Biochemist: A lone aromatic residue, a tyrosine, stands among the mostly aliphatic side chains of a helix at this site. The target is acetolactate synthase from Candidatus Kaiserbacteria, possibly just one domain of it, and the binder is a nanobody, numbered sequentially along its chain.

The target sequence is: MRYEIRITSENAPGTLYRIAGTMLRKKINIESLHVQEIDPVRHLSQFTIEIFLEPDLMEKLIKQIQRIVEVTEAKYLAIGENGKA

The starting nanobody is: EVQLVESGGGLVQPGGSLRLSCAASGFTISSYTMAWFRQAPGKEREGVSGILSIVGLPYYADSVKGRFTISSDNAKNTVYLQMNSLRPEDTAVYYCARSKRMMIGNLDSTSYWYWGKGTLVTVSS

Modelled complex:
């Protein structure tokens, strides 16, 4: 299943390194990554990440991301198997 | 115009080391994923290593893991490949490449849109 993950986070460089590194260690390729600063005063950024993952594993992954202290929100959406990158 | 210029190739003995450089112009490397590919004669081009330049997060093909180190200097807009413990099977033309968008873990050449001309690395006794 192809998923889009949207993450709102403080400390964008450190949090991005941690999240992307975790995915690589689990052998999950990040097929697309977009980073946008949404509040420069509070240093909040939004990551939009596309991956392929089994549905049961996706639920476990999102819960792991949600436990990161710098992450204020994390959610995902199924977007198909061959969505455009 | 996007340009990628590799340098640092040469002839080296097995067990030796080389450091490749890729000077980028026409774009900022921190906005993309940068990678090294290689192509030996008669073989398909294969991914070697990639780096998510915005945070310096590296990724490696299994065949080079532990021997090669990719890095970036975003201020110099340059990507490096430190190659240690070189083997004859590492002989190839090495190419620097820039991805279409930020991604990591994917060393499929079709995800990379811009390529340098390559630098030859020969590992021979």
């Amino acid at each position: 299943m192809r998923y889009e993950i949207r993450i709102t986070s403080e400390n964008a460089p450190g949090t991005l390194y941690r999240i992307a590194g975790t995915m690589l260690r689990k052998k999950i390729n990040i097929e697309s990554l977009h980073v946008q600063e949404i509040d420069p005063v509070r240093h909040l950024s939004q990551f939009t990440i596309e991956i392929f993952l089994e549905p049961d594993l996706m639920e476990k992954l999102i819960k792991q991301i949600q436990r990161i202290v710098e992450v204020t929100e994390a959610k995902y959406l199924a977007i198909g198997e061959n969505g455009k990158a | 115009e996007v340009q990628l210029v590799e340098s640092g190739g040469g002839l080296v003995q097995p067990g030796g080391s080389l450091r490749l450089s890729c000077a980028a112009s026409g774009f900022t490397i921190s906005s993309y994923t940068m990678a090294w590919f290689r192509q030996a004669p008669g073989k398909e081009r294969e991914g070697v290593s990639g780096i998510l330049s915005i945070v310096g997060l590296p990724y490696y093909a299994d065949s080079v893991k532990g021997r090669f180190t990719i890095s970036s200097d975003n201020a110099k807009n340059t990507v490096y490949l430190q190659m240690n413990s070189l083997r004859p099977e590492d002989t190839a033309v090495y190419y620097c490449a820039r991805s279409k968008r930020m991604m990591i873990g994917n060393l499929d050449s079709t995800s990379y849109w811009y390529w340098g001309k390559g630098t030859l690395v020969t590992v021979s006794s």

Structural biologist: Every structure and binding effect we discuss is computed, not measured. The nanobody's CDR2 covers the target helix around that tyrosine, Tyr17. Its CDR3 runs along target residues Ile30 to Leu33, where a loop becomes a strand, pairing backbone to backbone.

Biochemist: Take L52A/R101M. The binder's Leu52, in CDR2, rests on target Leu33, and its Arg101, in CDR3, on target Ser32. What is the consequence for binding?

Structural biologist: Greatly reduced binding is predicted, with no reliable placement on the target. Alanine may leave a hydrophobic gap, while methionine gives up arginine's charge and hydrogen bonding. Either could be responsible.

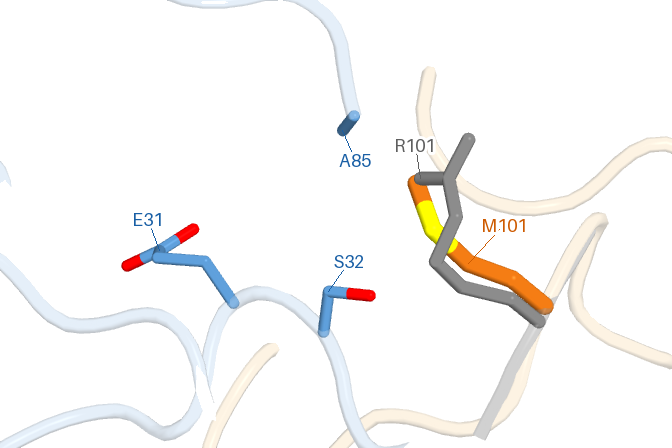
R101M overlaid on the earlier pose near Glu31 and Ser32, with the old side chain gray, the new one orange and target residues blue. Only one of the repeated predictions is pictured each time, with dashes for its possible hydrogen bonds; the discussion ignores those that don't recur across predictions.

Biochemist: In P58W/G105S, the binder's Pro58 grazes target Tyr17 and Leu24, and its Gly105 grazes Leu24 and Asn29. What do you predict for engagement?

Structural biologist: Probably much weaker engagement, and no dependable pose emerges. Proline restricts a backbone and glycine frees it, so these mutations may reshape both loops.

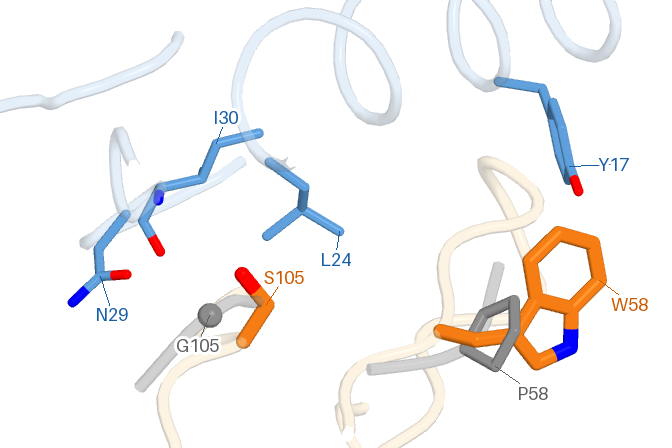
P58W/G105S overlaid on the earlier pose near target Tyr17, Leu24 and Asn29.

Biochemist: Is I54V/G105R expected to enhance or reduce affinity? The binder's Ile54 brushes target Leu16, and Gly105 lies by Leu24 and Asn29.

Structural biologist: It is expected to reduce it sharply, leaving the complex uncertain. Valine removes just one carbon from a marginal contact, so I suspect the long arginine more.

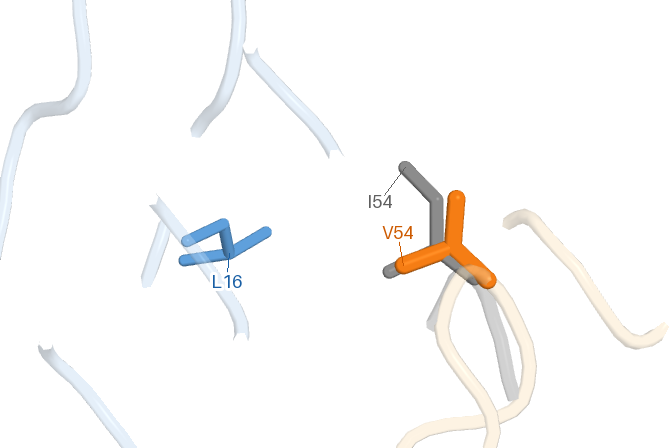
I54V overlaid on the earlier pose beside target Leu16.

Biochemist: I104K/G105R pairs that arginine with a lysine. The binder's Ile104 sits against target Leu24 and Ile30, with a backbone hydrogen bond to Ile30. How does binding fare?

Structural biologist: Predicted binding falls steeply, without a credible arrangement. Adjacent positive charges probably suit this greasy patch poorly.

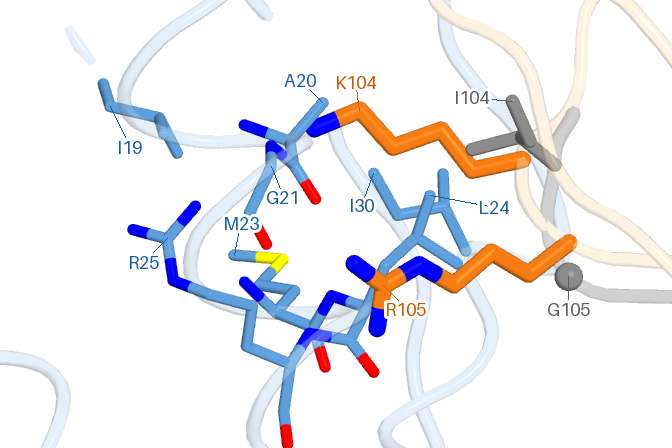
I104K/G105R overlaid on the earlier pose near target Ala20, Leu24 and Ile30.

Biochemist: In L57F/T110S, the binder's Leu57 lies across target Tyr17, Ala20, Gly21 and Leu24, while its Thr110 makes no lasting contact. What happens to engagement?

Structural biologist: Probably stronger engagement, so this becomes the best design so far and both mutations carry forward. Phe57 covers the same residues, and Ser110 stays off the target. The binder's Leu52 now also reaches Leu16, and its Ile104 trades Leu24 for Ala20. Small Ala20 and Gly21 plausibly leave a shallow hollow that a flat ring fills well, though Ser110 may contribute.

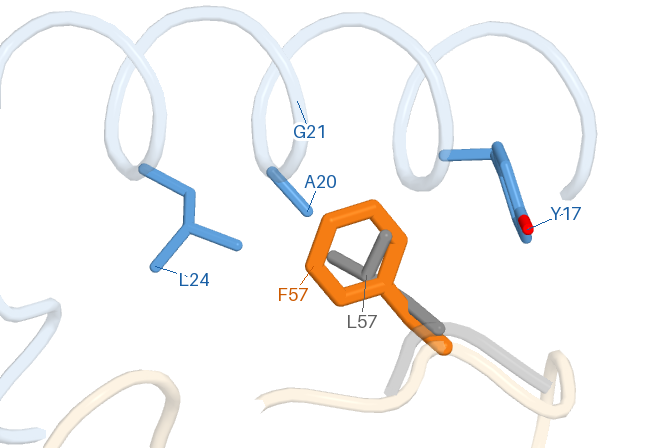
L57F against target Tyr17, Ala20, Gly21 and Leu24.

Biochemist: On that background, F57S/P58Y replaces the ring on the helix and the proline skimming target Tyr17 and Leu24. Enhancing or reducing?

Structural biologist: Expected to be strongly reducing, with no trustworthy pose. Small, polar serine would leave the hollow uncovered, and tyrosine may loosen CDR2.

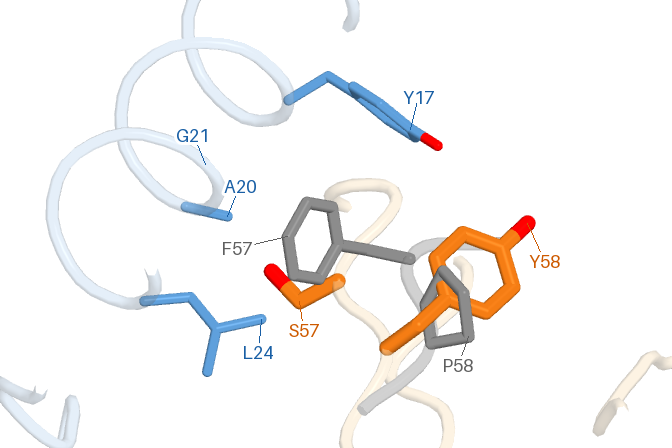
F57S/P58Y overlaid on the earlier pose near target Tyr17, Ala20 and Leu24.

Biochemist: F57I/I104Y changes that ring and the binder isoleucine touching target Ala20 and Ile30. Can you summarise the effect?

Structural biologist: Much reduced binding is predicted, and the placement is unresolved. Both binder positions meet Ala20, so a branched side chain at one and a large ring at the other may spoil a shared fit.

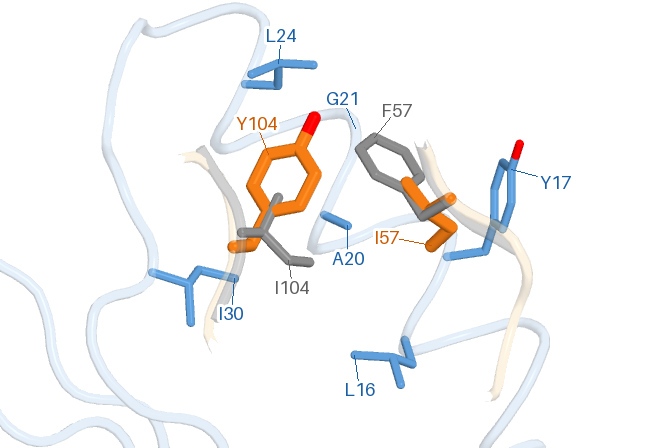
F57I/I104Y overlaid on the earlier pose near target Ala20, Leu24 and Ile30.

Biochemist: For P58T/G105R, the binder's Pro58 still skims target Tyr17 and Leu24, while Gly105 now brushes only Asn29. Your prediction?

Structural biologist: Probably far weaker engagement, with no convincing complex. Such light contacts don't explain it, but backbone shape or crowding might.

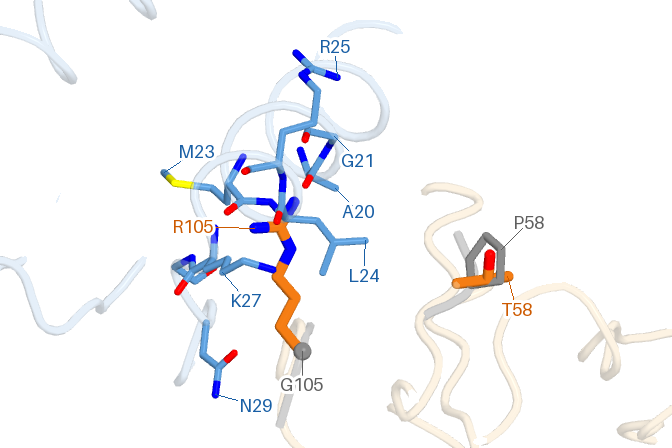
P58T/G105R overlaid on the earlier pose near target Leu24, Arg25 and Asn29.

Biochemist: F57L/G105D restores leucine on the target helix and puts aspartate where glycine brushes target Asn29. Which way should affinity move?

Structural biologist: It is expected to drop greatly, and the pose becomes unreliable. Leu57 supports a modelled complex in the starting design, which points toward Asp105. Position 105 may tolerate side chains poorly, whatever their charge.

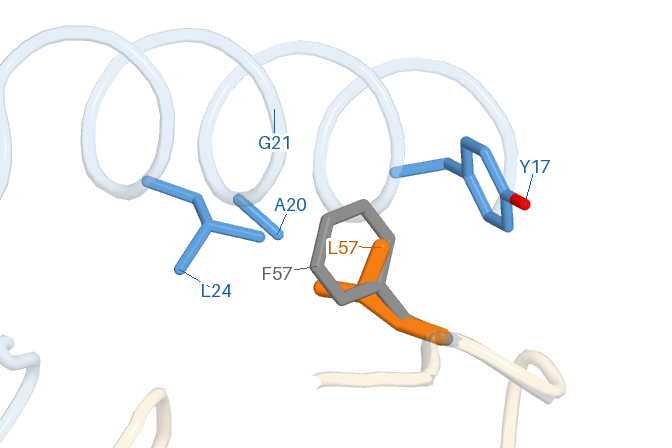
F57L overlaid on the earlier pose near target Tyr17, Ala20 and Leu24.

Biochemist: With I54L/R101L, the binder's Ile54 lightly meets target Leu16, and Arg101 leans on Ser32. What follows for binding?

Structural biologist: A large predicted loss, without a settled placement. Position 54 changes conservatively, whereas Leu101, like methionine earlier, offers no polar group to the target's Glu31 and Ser32. That seems the likelier cause.

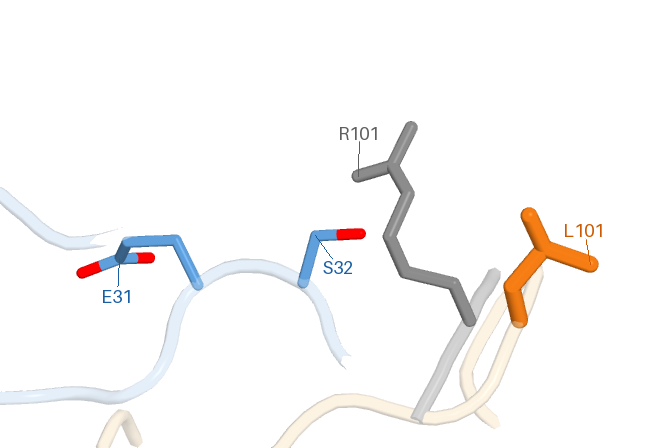
R101L overlaid on the earlier pose beside target Glu31 and Ser32.

Biochemist: In L52Q/F57I, the binder's Leu52 bridges target Leu16 and Leu33, and Phe57 covers the helix. What do you predict?

Structural biologist: Probably much weaker engagement, and the modelled complex is doubtful. Glutamine puts a polar amide between leucines, and isoleucine may cover the hollow less well.

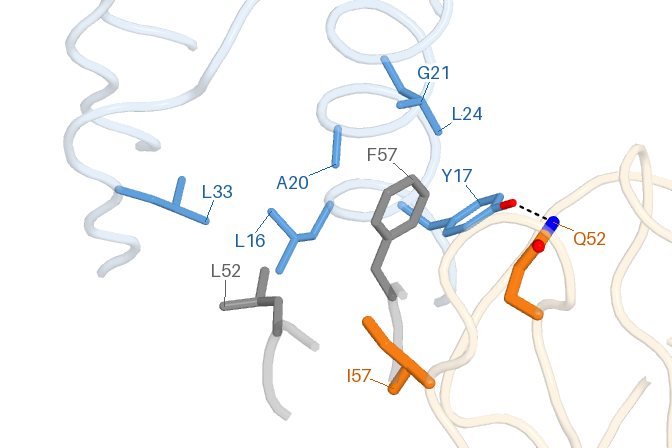
L52Q/F57I near target Leu16, Tyr17, Leu24 and Leu33.

Biochemist: L52Y/F57G alters those same contacts. Is it enhancing or reducing?

Structural biologist: Expected to be heavily reducing, with no dependable pose. Tyrosine may be too bulky between the target's leucines, and glycine leaves nothing to cover the helix.

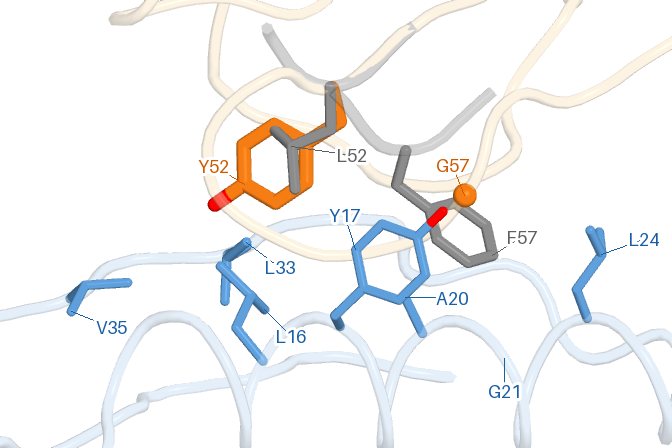
L52Y/F57G overlaid on the earlier pose near target Leu16, Tyr17 and Leu33.

Biochemist: I54M/F57A changes the binder's light touch on target Leu16 and its ring beside Tyr17. What is the binding consequence?

Structural biologist: Predicted binding is greatly reduced, and the placement uncertain. Alanine removes most of a broad contact, which a flexible methionine at the edge seems unlikely to replace.

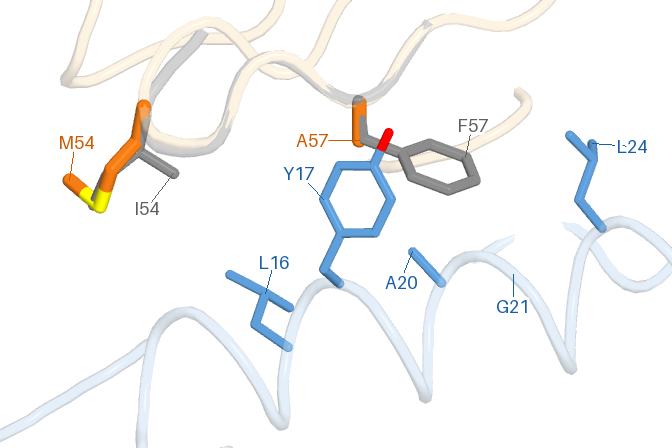
I54M/F57A overlaid on the earlier pose near target Leu16, Tyr17 and Leu24.

Biochemist: And engagement for F57M/I104G? Those binder residues meet at target Ala20, and Ile104 also holds Ile30.

Structural biologist: Probably far weaker, with no credible complex. Glycine can still make a backbone hydrogen bond, but it loses the hydrophobic contact and may slacken CDR3. Methionine's share is unclear.

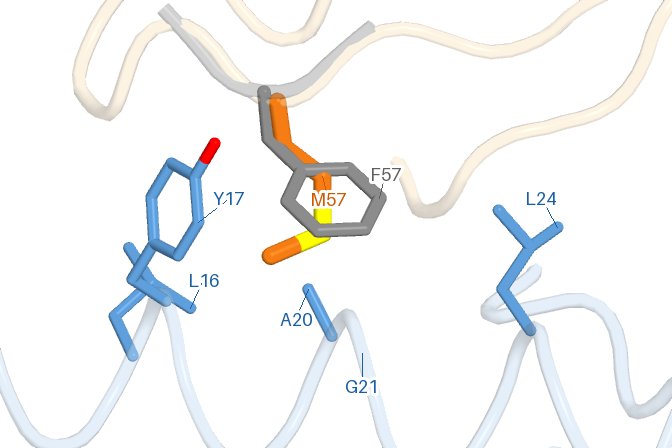
F57M overlaid on the earlier pose near target Tyr17, Ala20 and Leu24.

Biochemist: P58E/N106Y replaces the binder proline near target Tyr17 and Leu24, and the asparagine that hydrogen-bonds to target Glu31. Does affinity rise or fall?

Structural biologist: It is expected to fall sharply, leaving no reliable pose. Tyrosine probably cannot reproduce the short amide's geometry, and glutamate brings charge near a hydrophobic surface.

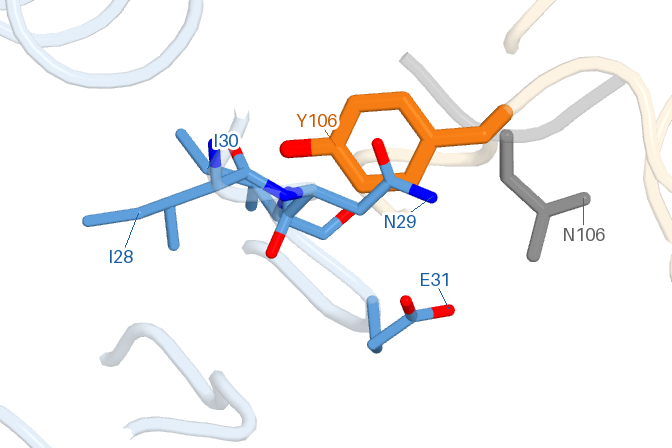
N106Y overlaid on the earlier pose near target Asn29, Ile30 and Glu31.

Biochemist: In G56A/G105S, the binder's Gly56 just reaches target Tyr17, and Gly105 just reaches Asn29. How does binding respond?

Structural biologist: Much reduced binding is predicted, with the arrangement in doubt. These additions are tiny, so I infer that at least one loop needs glycine's backbone freedom or close approach.

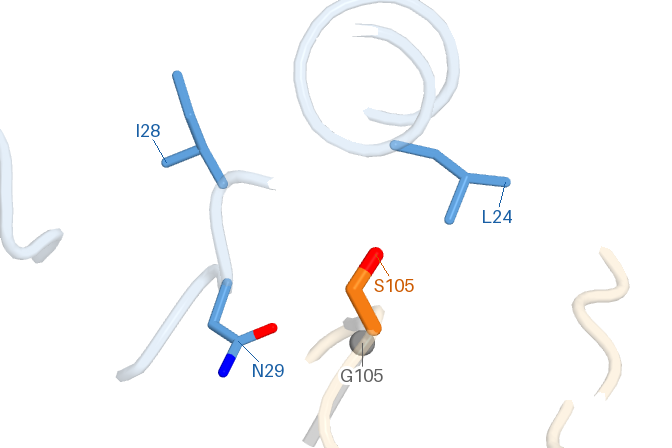
G105S near target Leu24, Ile28 and Asn29.

Biochemist: For S53T/I54L, the binder's Ser53 has no persistent target contact, and Ile54 brushes target Leu16. Your prediction?

Structural biologist: Probably stronger engagement, making this the best design so far, with both mutations kept. Thr53 stays off the target, while Leu54 lightly touches Val35 as well as Leu16. Leucine may extend the hydrophobic contact, or threonine may steady CDR2. Since Leu54 is accommodated here, Leu101 looks more responsible for the predicted loss with I54L/R101L.

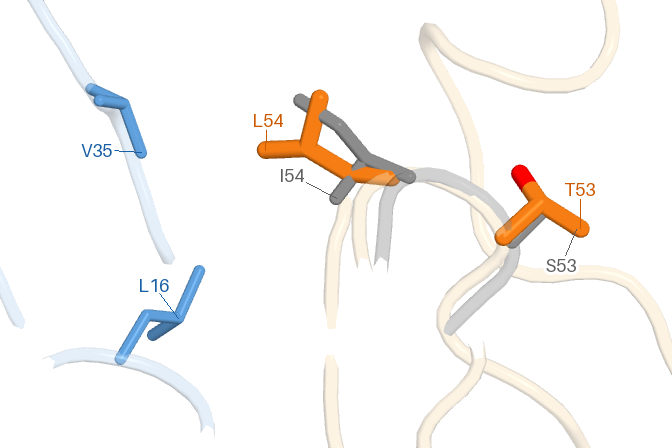
S53T/I54L near target Leu16 and Val35.

Biochemist: From there, F57M/M103L changes the ring on the helix and the binder methionine lying against target Glu31. Enhancing or reducing?

Structural biologist: Expected to be strongly reducing, with no trustworthy placement. Flexible methionine may fill the hollow less well than a ring, and branched leucine may sit awkwardly against the strand.

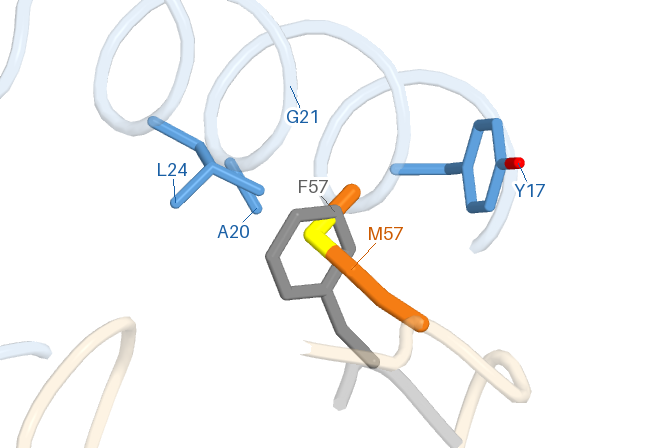
F57M near target Tyr17, Ala20, Gly21 and Leu24.

Biochemist: Which design is best overall?

Structural biologist: The one carrying S53T/I54L/L57F/T110S. It is predicted to bind far better than the start, although its modelled interface is only moderately certain.

Its sequence is: EVQLVESGGGLVQPGGSLRLSCAASGFTISSYTMAWFRQAPGKEREGVSGILTLVGFPYYADSVKGRFTISSDNAKNTVYLQMNSLRPEDTAVYYCARSKRMMIGNLDSSSYWYWGKGTLVTVSS

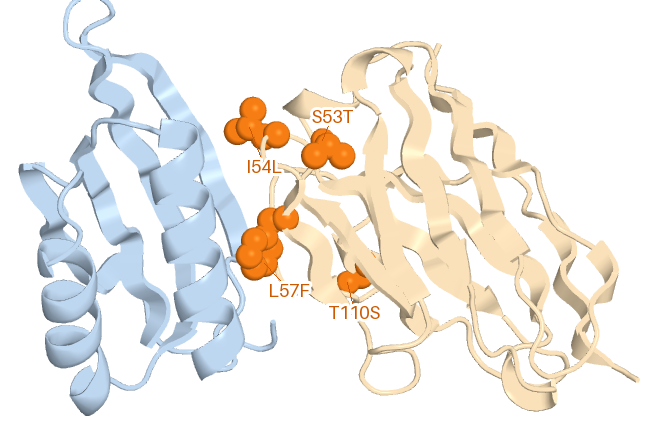
The whole final complex, with the target pale blue, the binder pale orange and side chains that differ from the start as orange spheres.

Biochemist: So what does this target want from a binder?

Structural biologist: The predictions favor hydrophobic cover for its helix. Binder position 57 does best with phenylalanine over Tyr17, Ala20, Gly21 and Leu24. Around it, Val55 meets target Pro13, Leu16 and Tyr17, and Tyr59 meets Leu24. Medium aliphatic side chains suit binder position 52, between Leu16 and Leu33, position 104, against Ala20 and Ile30, and the edge at 54.

Along the strand, they favor backbone pairing, from binder Met102 to target Leu33 and from binder Ile104 to target Ile30. Target Glu31 supports the binder's Met103, takes a hydrogen bond from Asn106 and offers its backbone to Arg101, although that arginine lies near the like charge of target Arg2.

They disfavor tiny or polar side chains at 52, 57 and 104, bulky rings at 52 and 104, nonpolar replacements for Arg101, and losing Gly56, Pro58, Gly105 or Asn106. Because the mutations all come in pairs, each preference remains an inference.